# Fitting a Helical Minibinder to Septicolysin

This site on septicolysin, from Acetobacter, poses a problem of mixed chemistry. Leucine, valine and methionine side chains lie among acidic and basic ones, so a binder has to cover nonpolar surface while leaving the charged groups with either water or a partner.

Target sequence: MKLAEALVLRGDLQKRQGQLHARIKRNTLVQEGEHPAEDPNALLTQYEESALELRTLICAINHTNAHTPFESGTMTDALAERDRLRALVSVVQDIASAATVTRAAQTRSEIRFVPTMNVAALQKKADKLSRDLRDLDVKIQSANWTVDLMTL

Starting binder, 69 residues: STEAEIRRILERTFAFYLSEIRKAIREQLKKGPSKKVEEGARELAELEKVPASAAALSAASRVSELLNQ

Folding the sequences together gives this model.
């Protein structure tokens, strides 16, 4: 199975767990004299089994990422770099928004706010980070479809 | 083996979503036929003919979500 296929399975297994959890909760209480629509104890057993399945799958994915060469490191290094770029894009965009002049007209008390950072430069930095993130993400996605899941 | 375990996880997860689709169709037919139910039933018939795969699982998950909207 390809690494990308294992990631799809992980997502759908997590969705299944969410559905089992919600179905358990809906069946914990019933009107006096009635029975639950589904046995919540049987659903909990299925949930517990799925938790072990998810751990097995996560272990295989993490092992594959740690042992797959990617550029000058591993897939694990590339995923960490993608996380770094995502965080920076988010933070730099938020700072640029916070520094926007429209806040300077917010009081009658003659208090004025002036930017202490160059908003245009912040936006340009965010644009470059966003391009670097997209370029890296394309490479990671391509590798996910090329690499076989390592099963010990 | 871990490879065999992951194959079984895929098969069980796919079977879960096929069961969810059957259940959703049965429940919605109590309200009468609809285009959504007919499309869901057609998709289910095709999914029941194929072995478990990531593509089949993704299709089954999508059909299940659409029927429960």
């Amino acid at each position: 199975m390809k690494l990308a296929e294992a990631l799809v399975l992980r997502g759908d297994l997590q969705k299944r767990q969410g559905q089992l959890h919600a179905r358990i909760k809906r069946n914990t209480l019933v009107q006096e004299g009635e029975h639950p629509a589904e046995d919540p104890n049987a659903l909990l057993t299925q949930y517990e089994e799925s938790a072990l399945e998810l751990r097995t799958l996560i272990c295989a994915i993490n092992h594959t990422n740690a042992h797959t060469p990617f550029e000058s490191g591993t897939m694990t290094d590339a995923l960490a770099e993608r996380d770094r770029l995502r965080a920076l894009v988010s933070v730099v965009q938020d700072i640029a928004s916070a520094a926007t002049v429209t806040r300077a007209a917010q009081t009658r008390s003659e208090i004025r706010f002036v930017p202490t950072m160059n908003v245009a430069a912040l936006q340009k930095k965010a644009d470059k980070l966003s391009r670097d993130l997209r370029d890296l993400d394309v490479k990671i996605q391509s590798a996910n479809w090329t690499v076989d899941l390592m099963t010990l | 083996s871990t490879e065999a375990e992951i194959r079984r996880i895929l098969e069980r997860t796919f079977a879960f979503y096929l069961s969810e689709i059957r259940k959703a169709i049965r429940e919605q037919l109590k309200k009468g036929p609809s285009k959504k139910v007919e499309e869901g039933a057609r998709e289910l018939a095709e999914l029941e003919k194929v072995p478990a795969s990531a593509a089949a699982l993704s299709a089954a998950s999508r059909v299940s979500e659409l029927l429960n909207q």

The binder meets the target with its first and third helices. Each design below is made from the best one so far, the incumbent, and compared with it. All structures and binding outcomes here come from computation, and none has been measured.

## 1. I9R, R12D and F16Y

Three replacements fall in helix 1. Binder Ile9 rests against target Leu9, Glu53 and Thr56, Arg12 forms a salt bridge with target Glu53, and Phe16 lies on target Arg16 and Gln19.

Predicted affinity falls sharply, and no reliable pose emerges. Burying a charge at position 9 or placing an acid opposite Glu53 could each be responsible.

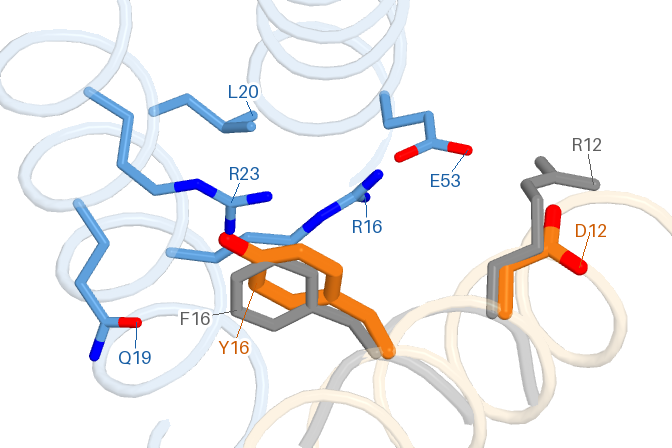
F16Y and R12D, laid onto the earlier pose, with old side chains gray, new ones orange, and target Arg16, Gln19, Leu20, Arg23 and Glu53 blue. These views use one predicted model apiece and draw its polar contacts as dashes; the description keeps to bonds found in a majority of the models.

## 2. Y17A and E46K

Binder Tyr17 touches target Asp12 and hydrogen-bonds to the backbone of Asp12 and Arg16. Glu46, in binder helix 2, has no lasting target contact.

Predicted affinity rises, and this becomes the incumbent. Neither new residue holds a contact, while binder Glu20 gains target Gln19 and binder Glu65 loses its salt bridge to Lys15. The tyrosine may have fitted awkwardly, but its removal cannot be separated from the charge reversal.

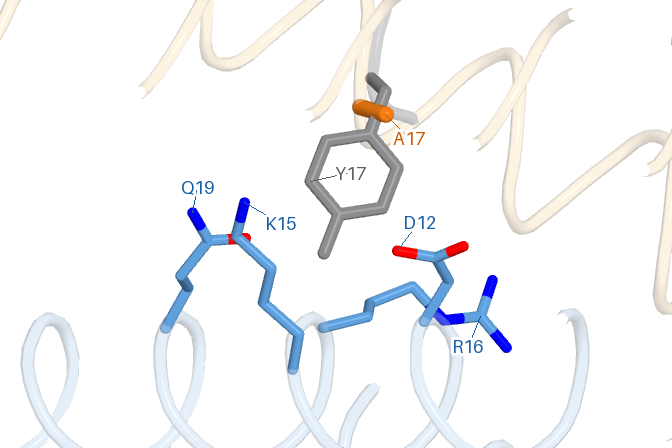
Y17A beside target Asp12, Lys15, Arg16 and Gln19.

## 3. T2F

Binder Thr2 sits against Thr151 in the target's C-terminal tail. With phenylalanine there, predicted affinity falls.

The ring reaches target Thr56, Ala60, Thr151 and Leu152, and binder Leu10 picks up target Met1. These added contacts do not explain the loss, a reminder that touching more residues need not mean a better fit.

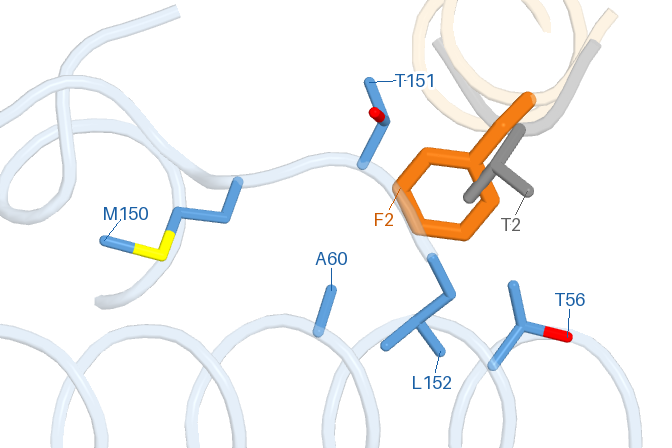
T2F near target Thr56, Ala60, Met150, Thr151 and Leu152.

## 4. E20D

Binder Glu20 lies against target Gln19 and pairs with Arg23. Shortening it by one methylene brings a steep fall in predicted affinity.

Asp20 only grazes Gln19 and makes no salt bridge, and binder Phe16 loses target Gln19 and Leu20. Since the charge is unchanged, reach and neighboring packing probably matter here.

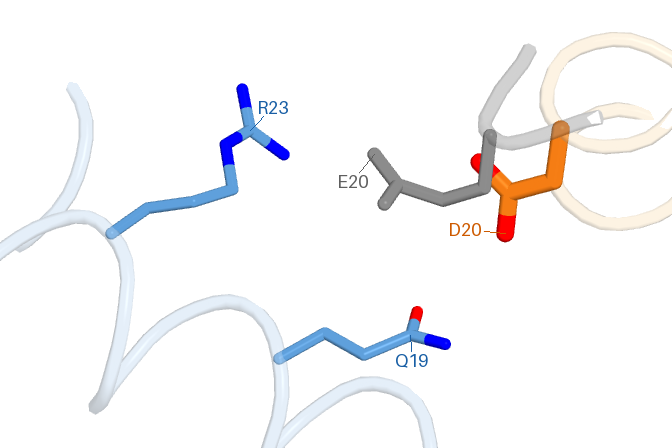
E20D opposite target Gln19 and Arg23.

## 5. F16S

In the incumbent, Phe16 covers target Arg16, Gln19 and Leu20. Predicted affinity falls when serine takes its place.

Ser16 just brushes Arg16. Other contacts shift too: binder Ile9 trades target Thr56 for Leu13, and binder Glu20 leaves Gln19. A small polar group is probably a poor cover for this patch of hydrocarbon.

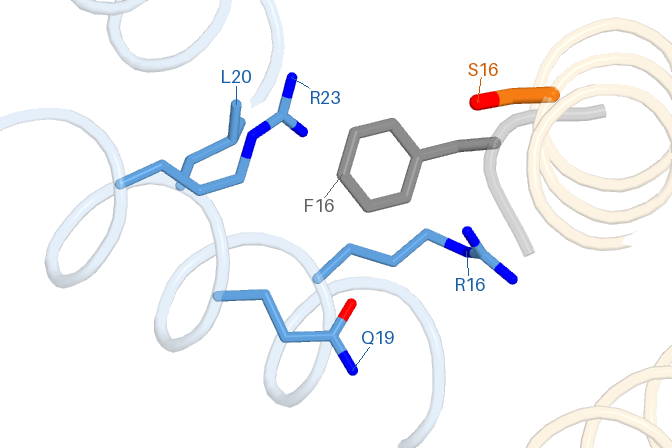
F16S with target Arg16, Gln19, Leu20 and Arg23.

## 6. E5Q and L10F

Binder Glu5 lightly touches target Thr56, and binder Leu10 meets target Leu9. The result of replacing both is a fall in predicted affinity.

Gln5 keeps the light touch, while Phe10 spreads over target Met1, Glu5 and Leu9. However, binder Ile6 loses Leu149 and Ile9 loses Thr56, suggesting that the ring displaces its neighbors.

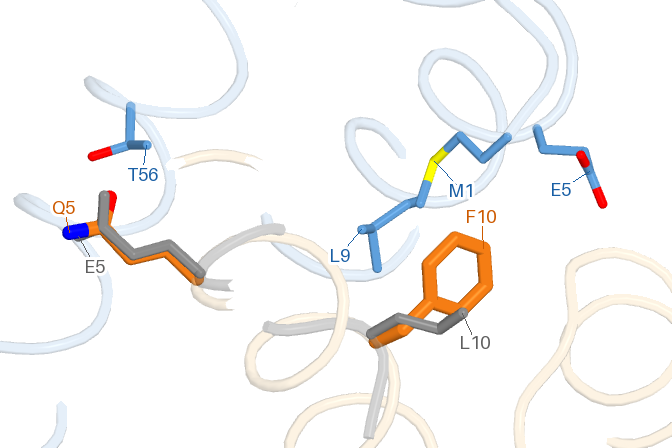
L10F and E5Q with target Met1, Glu5, Leu9 and Thr56.

## 7. T2R, E5K and K23L

Binder Thr2 contacts target Thr151, and binder Glu5 skims Thr56. Binder Lys23 pairs with target Glu38, though it also lies near the positive Arg23.

Predicted affinity falls. Arg2 retains Thr151, but Lys5 and Leu23 find no steady partner. The lost salt bridge is one plausible cause among the three changes.

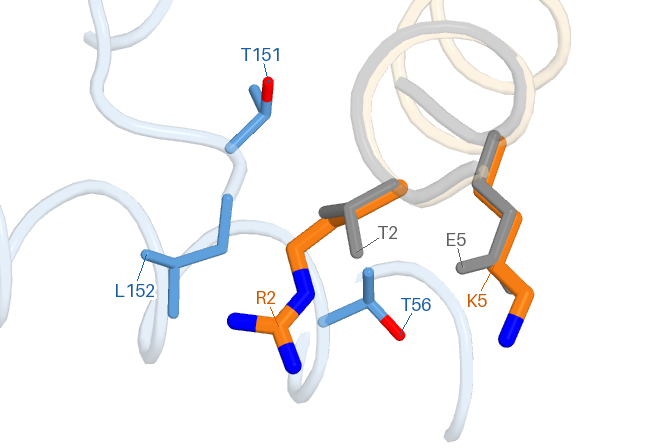
T2R and E5K near target Thr56, Thr151 and Leu152.

## 8. E3Q, E5K and I6P

Near the start of helix 1, Glu3 touches target Thr151, Glu5 grazes Thr56, and Ile6 nestles against target Met1 and Leu149.

The fall in predicted affinity is large, and the binder cannot be placed with confidence. Proline is the likeliest culprit, since it removes both a nonpolar contact and a backbone hydrogen-bond donor within a helix.

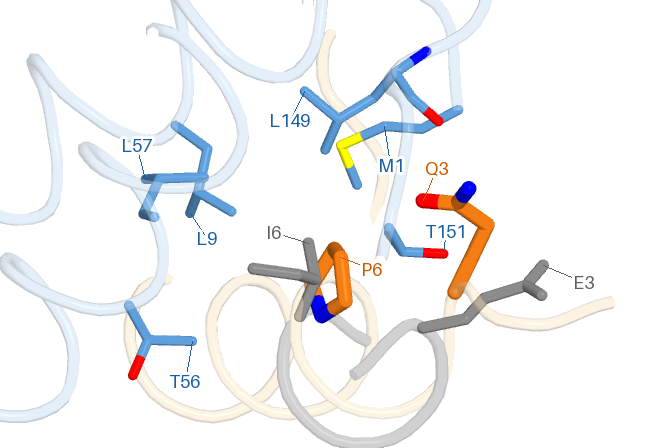
I6P and E3Q, laid onto the earlier pose, near target Met1, Leu9, Leu149 and Thr151.

## 9. T2E, L29R and S58D

Binder Thr2 rests on target Thr151, Leu29 makes no steady contact, and Ser58 in helix 3 just reaches target Val8.

Predicted affinity rises, so all three replacements are carried forward. Glu2 touches Thr151 and Leu152 and hydrogen-bonds to the Leu152 backbone, while Asp58 sits near the like-charged target Asp12. A better hold on the tail may outweigh that repulsion, although no replacement is tested alone.

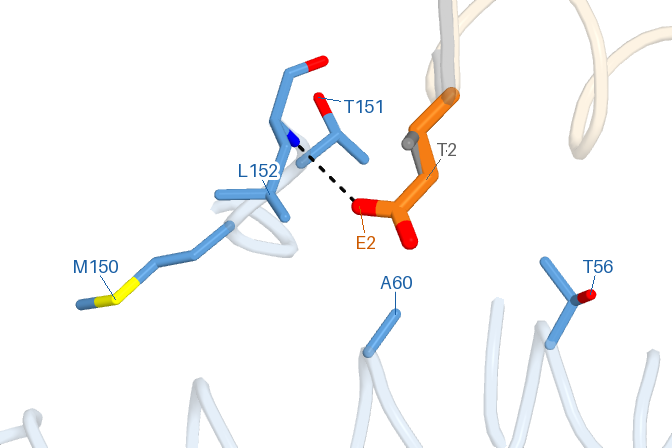
T2E near target Thr56, Ala60, Met150, Thr151 and Leu152.

## 10. I6L, I9Y and K23Q

Binder Ile6 contacts target Met1 and Leu149, Ile9 contacts target Leu9, Glu53 and Thr56, and Lys23 bridges to target Glu38.

Predicted affinity falls far below the incumbent's, with no dependable pose to inspect. Tyrosine may be too bulky for position 9, though the other replacements may share the cost.

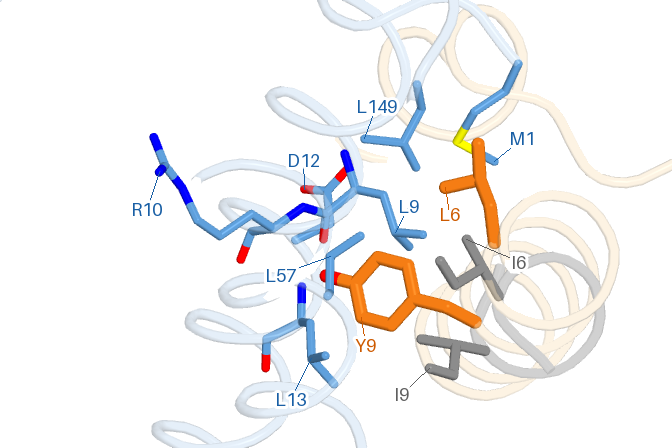
I6L and I9Y, laid onto the earlier pose, among target Met1, Leu9, Leu13, Leu57 and Leu149.

## 11. E2D, I9Y and R12Q

Binder Glu2 holds the target's tail, while Ile9 lies on target Leu9, Glu53 and Thr56, beside the salt bridge from binder Arg12 to Glu53.

Again predicted affinity falls steeply and the pose is uncertain. Sharing I9Y with design 10 strengthens the suspicion of crowding without proving it, because Arg12's charge also disappears.

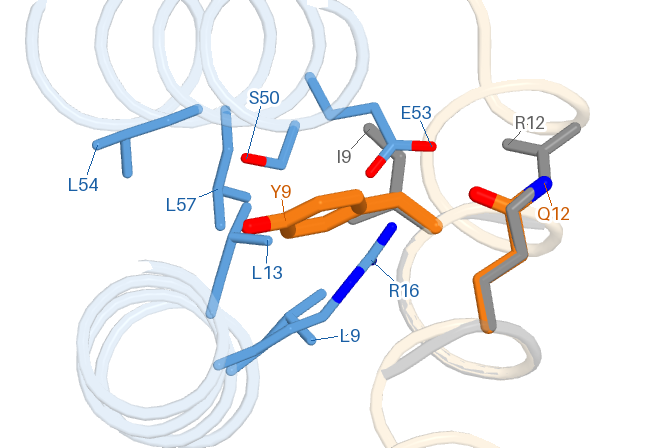
I9Y and R12Q, laid onto the earlier pose, near target Leu9, Leu13, Arg16, Glu53 and Leu57.

## 12. S64F

Ser64, in binder helix 3, makes glancing contact with target Lys15. Enlarging it makes predicted affinity fall.

Phe64 only skims target Gln19, so the ring probably stays exposed, with little packing in return.

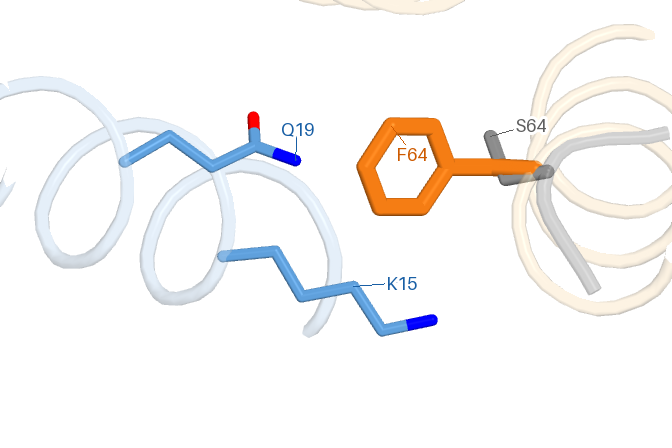
S64F beside target Lys15 and Gln19.

## 13. R12I and E20G

Binder Arg12 pairs with target Glu53, and binder Glu20 pairs with target Arg23 while touching Gln19.

Predicted affinity falls heavily, leaving no credible pose. Neither salt bridge can form and glycine tends to loosen helices, all of which may contribute.

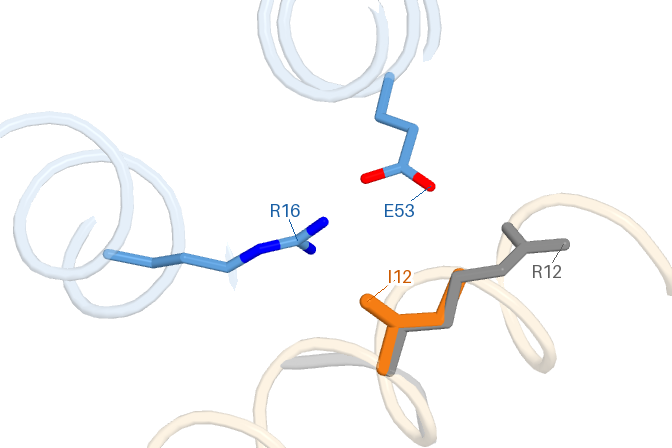
R12I, laid onto the earlier pose, with target Arg16 and Glu53.

## 14. A17F

Binder Ala17, inherited from design 2, has no steady target contact. With phenylalanine, predicted affinity rises, giving a new incumbent.

The ring settles against target Asp12, Lys15 and Arg16. Binder Glu65 regains its salt bridge to Lys15, and binder Asp58 meets Val8. Phenylalanine probably fills the space tyrosine once occupied without having a hydroxyl to accommodate.

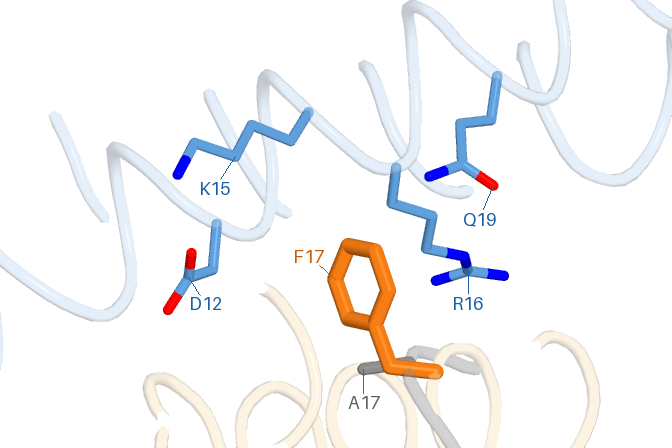
A17F with target Asp12, Lys15, Arg16 and Gln19.

## 15. E20M

Binder Glu20 now contacts the target only through its salt bridge to Arg23. Methionine leaves predicted affinity about level, and the incumbent stays.

Met20 lies along target Gln19, and this packing apparently offsets the lost ion pair. Together with E20D, the result suggests that length matters more than charge here.

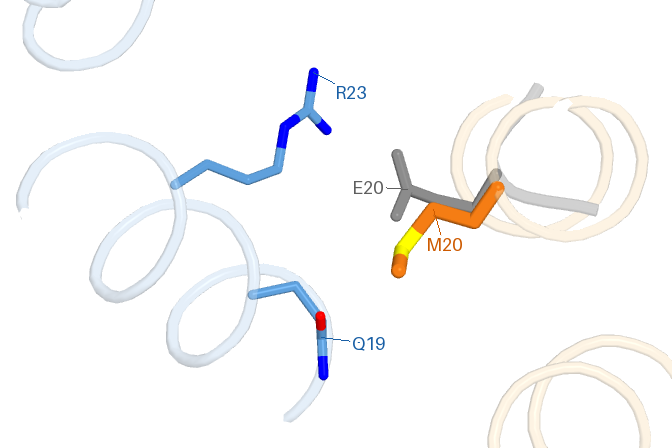
E20M opposite target Gln19 and Arg23.

## 16. E65D

Binder Glu65 leans on target Lys15 and forms a salt bridge with it. Predicted affinity hardly moves with aspartate, so glutamate is retained.

Asp65 preserves both interactions, and new hydrogen bonds join binder Thr13 to target Arg16 and binder Ser61 to Lys15. The flexible lysine can presumably adjust to a shorter acid.

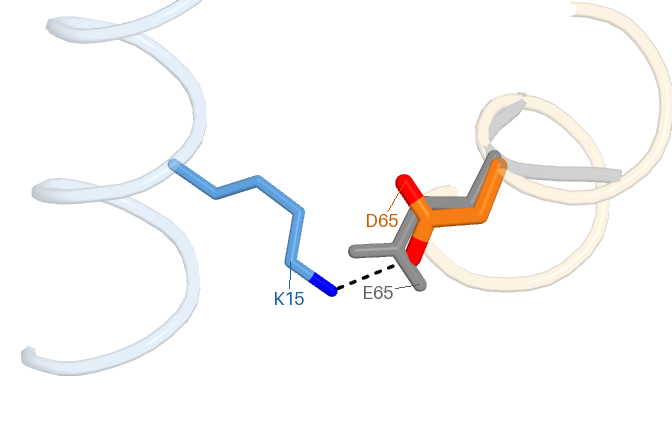
E65D beside target Lys15.

## 17. R42E and S64F

Arg42, in binder helix 2, has no stable target contact, and binder Ser64 now brushes target Gln19.

Predicted affinity falls sharply. Glu42 remains unpartnered, Phe64 lands on target Val138, outside the original site, and binder Glu3 and Glu5 lose Thr151 and Thr56. The binder appears to have moved. S64F was unfavorable alone, and the charge reversal may add to the damage.

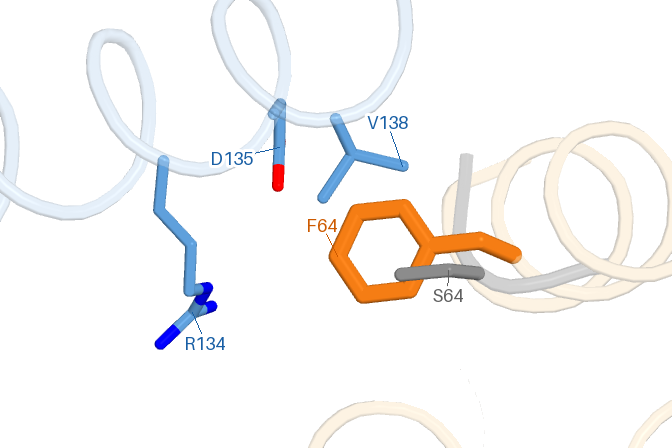
S64F, with the old binder laid onto the new pose, near target Arg134, Asp135 and Val138.

## 18. I6L and E65R

Binder Ile6 sits against target Met1 and Leu149, and binder Glu65 pairs with Lys15. A large fall in predicted affinity follows their replacement.

Leu6 now touches target Arg16, Arg65 has no steady partner, and binder Glu3 and Glu5 lose their contacts. Repulsion from Lys15, altered branching at position 6, or both may have shifted the pose.

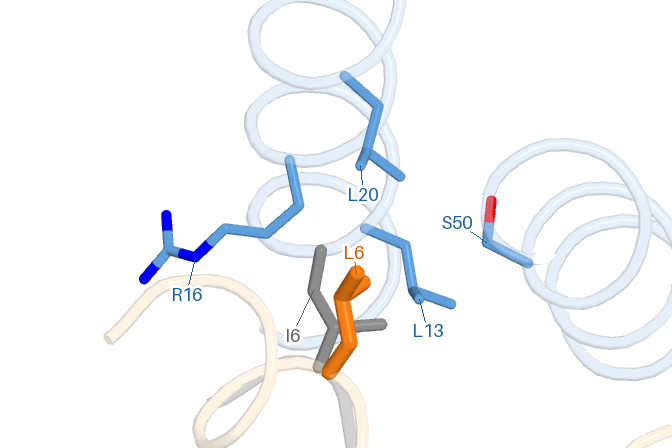
I6L, with the old binder laid onto the new pose, near target Leu13, Arg16, Leu20 and Ser50.

## What the target asks of a binder

The best binder is design 14, whose predicted affinity is far above the start's and whose interface is modelled with confidence. Its net replacements are T2E, Y17F, L29R, E46K and S58D.

Final sequence: SEEAEIRRILERTFAFFLSEIRKAIREQRKKGPSKKVEEGARELAKLEKVPASAAALDAASRVSELLNQ

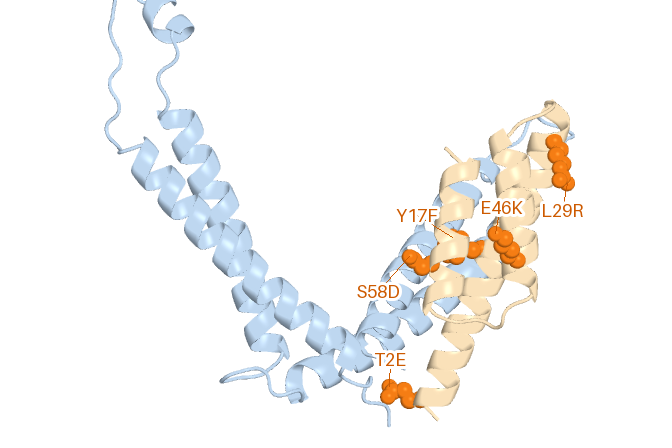
The final complex, with the target pale blue, the binder pale orange, and side chains that differ from the start as orange spheres.

The predictions favor a nonpolar stripe along binder helix 1. Ile6, Ile9 and Leu10 cover target Met1, Leu9 and Leu149, while phenylalanines at 16 and 17 flank target Arg16. Binder Thr13, Ala54, Leu57 and Ser61 add contacts around target Val8, Leu9 and Asp12, but are never varied.

Around this core, the favored binder sets Arg12 against target Glu53, Lys23 against Glu38, and Glu2 against the tail, although that evidence comes from combined replacements. Position 65 accepts either acid opposite Lys15, and position 20 does best with a long side chain, glutamate or methionine.

The predictions disfavor short residues at 16 and 20 and phenylalanine at 2 or 64. With less certainty, they also argue against proline or leucine at 6, arginine or tyrosine at 9, a ring at 10, and a positive charge at 65.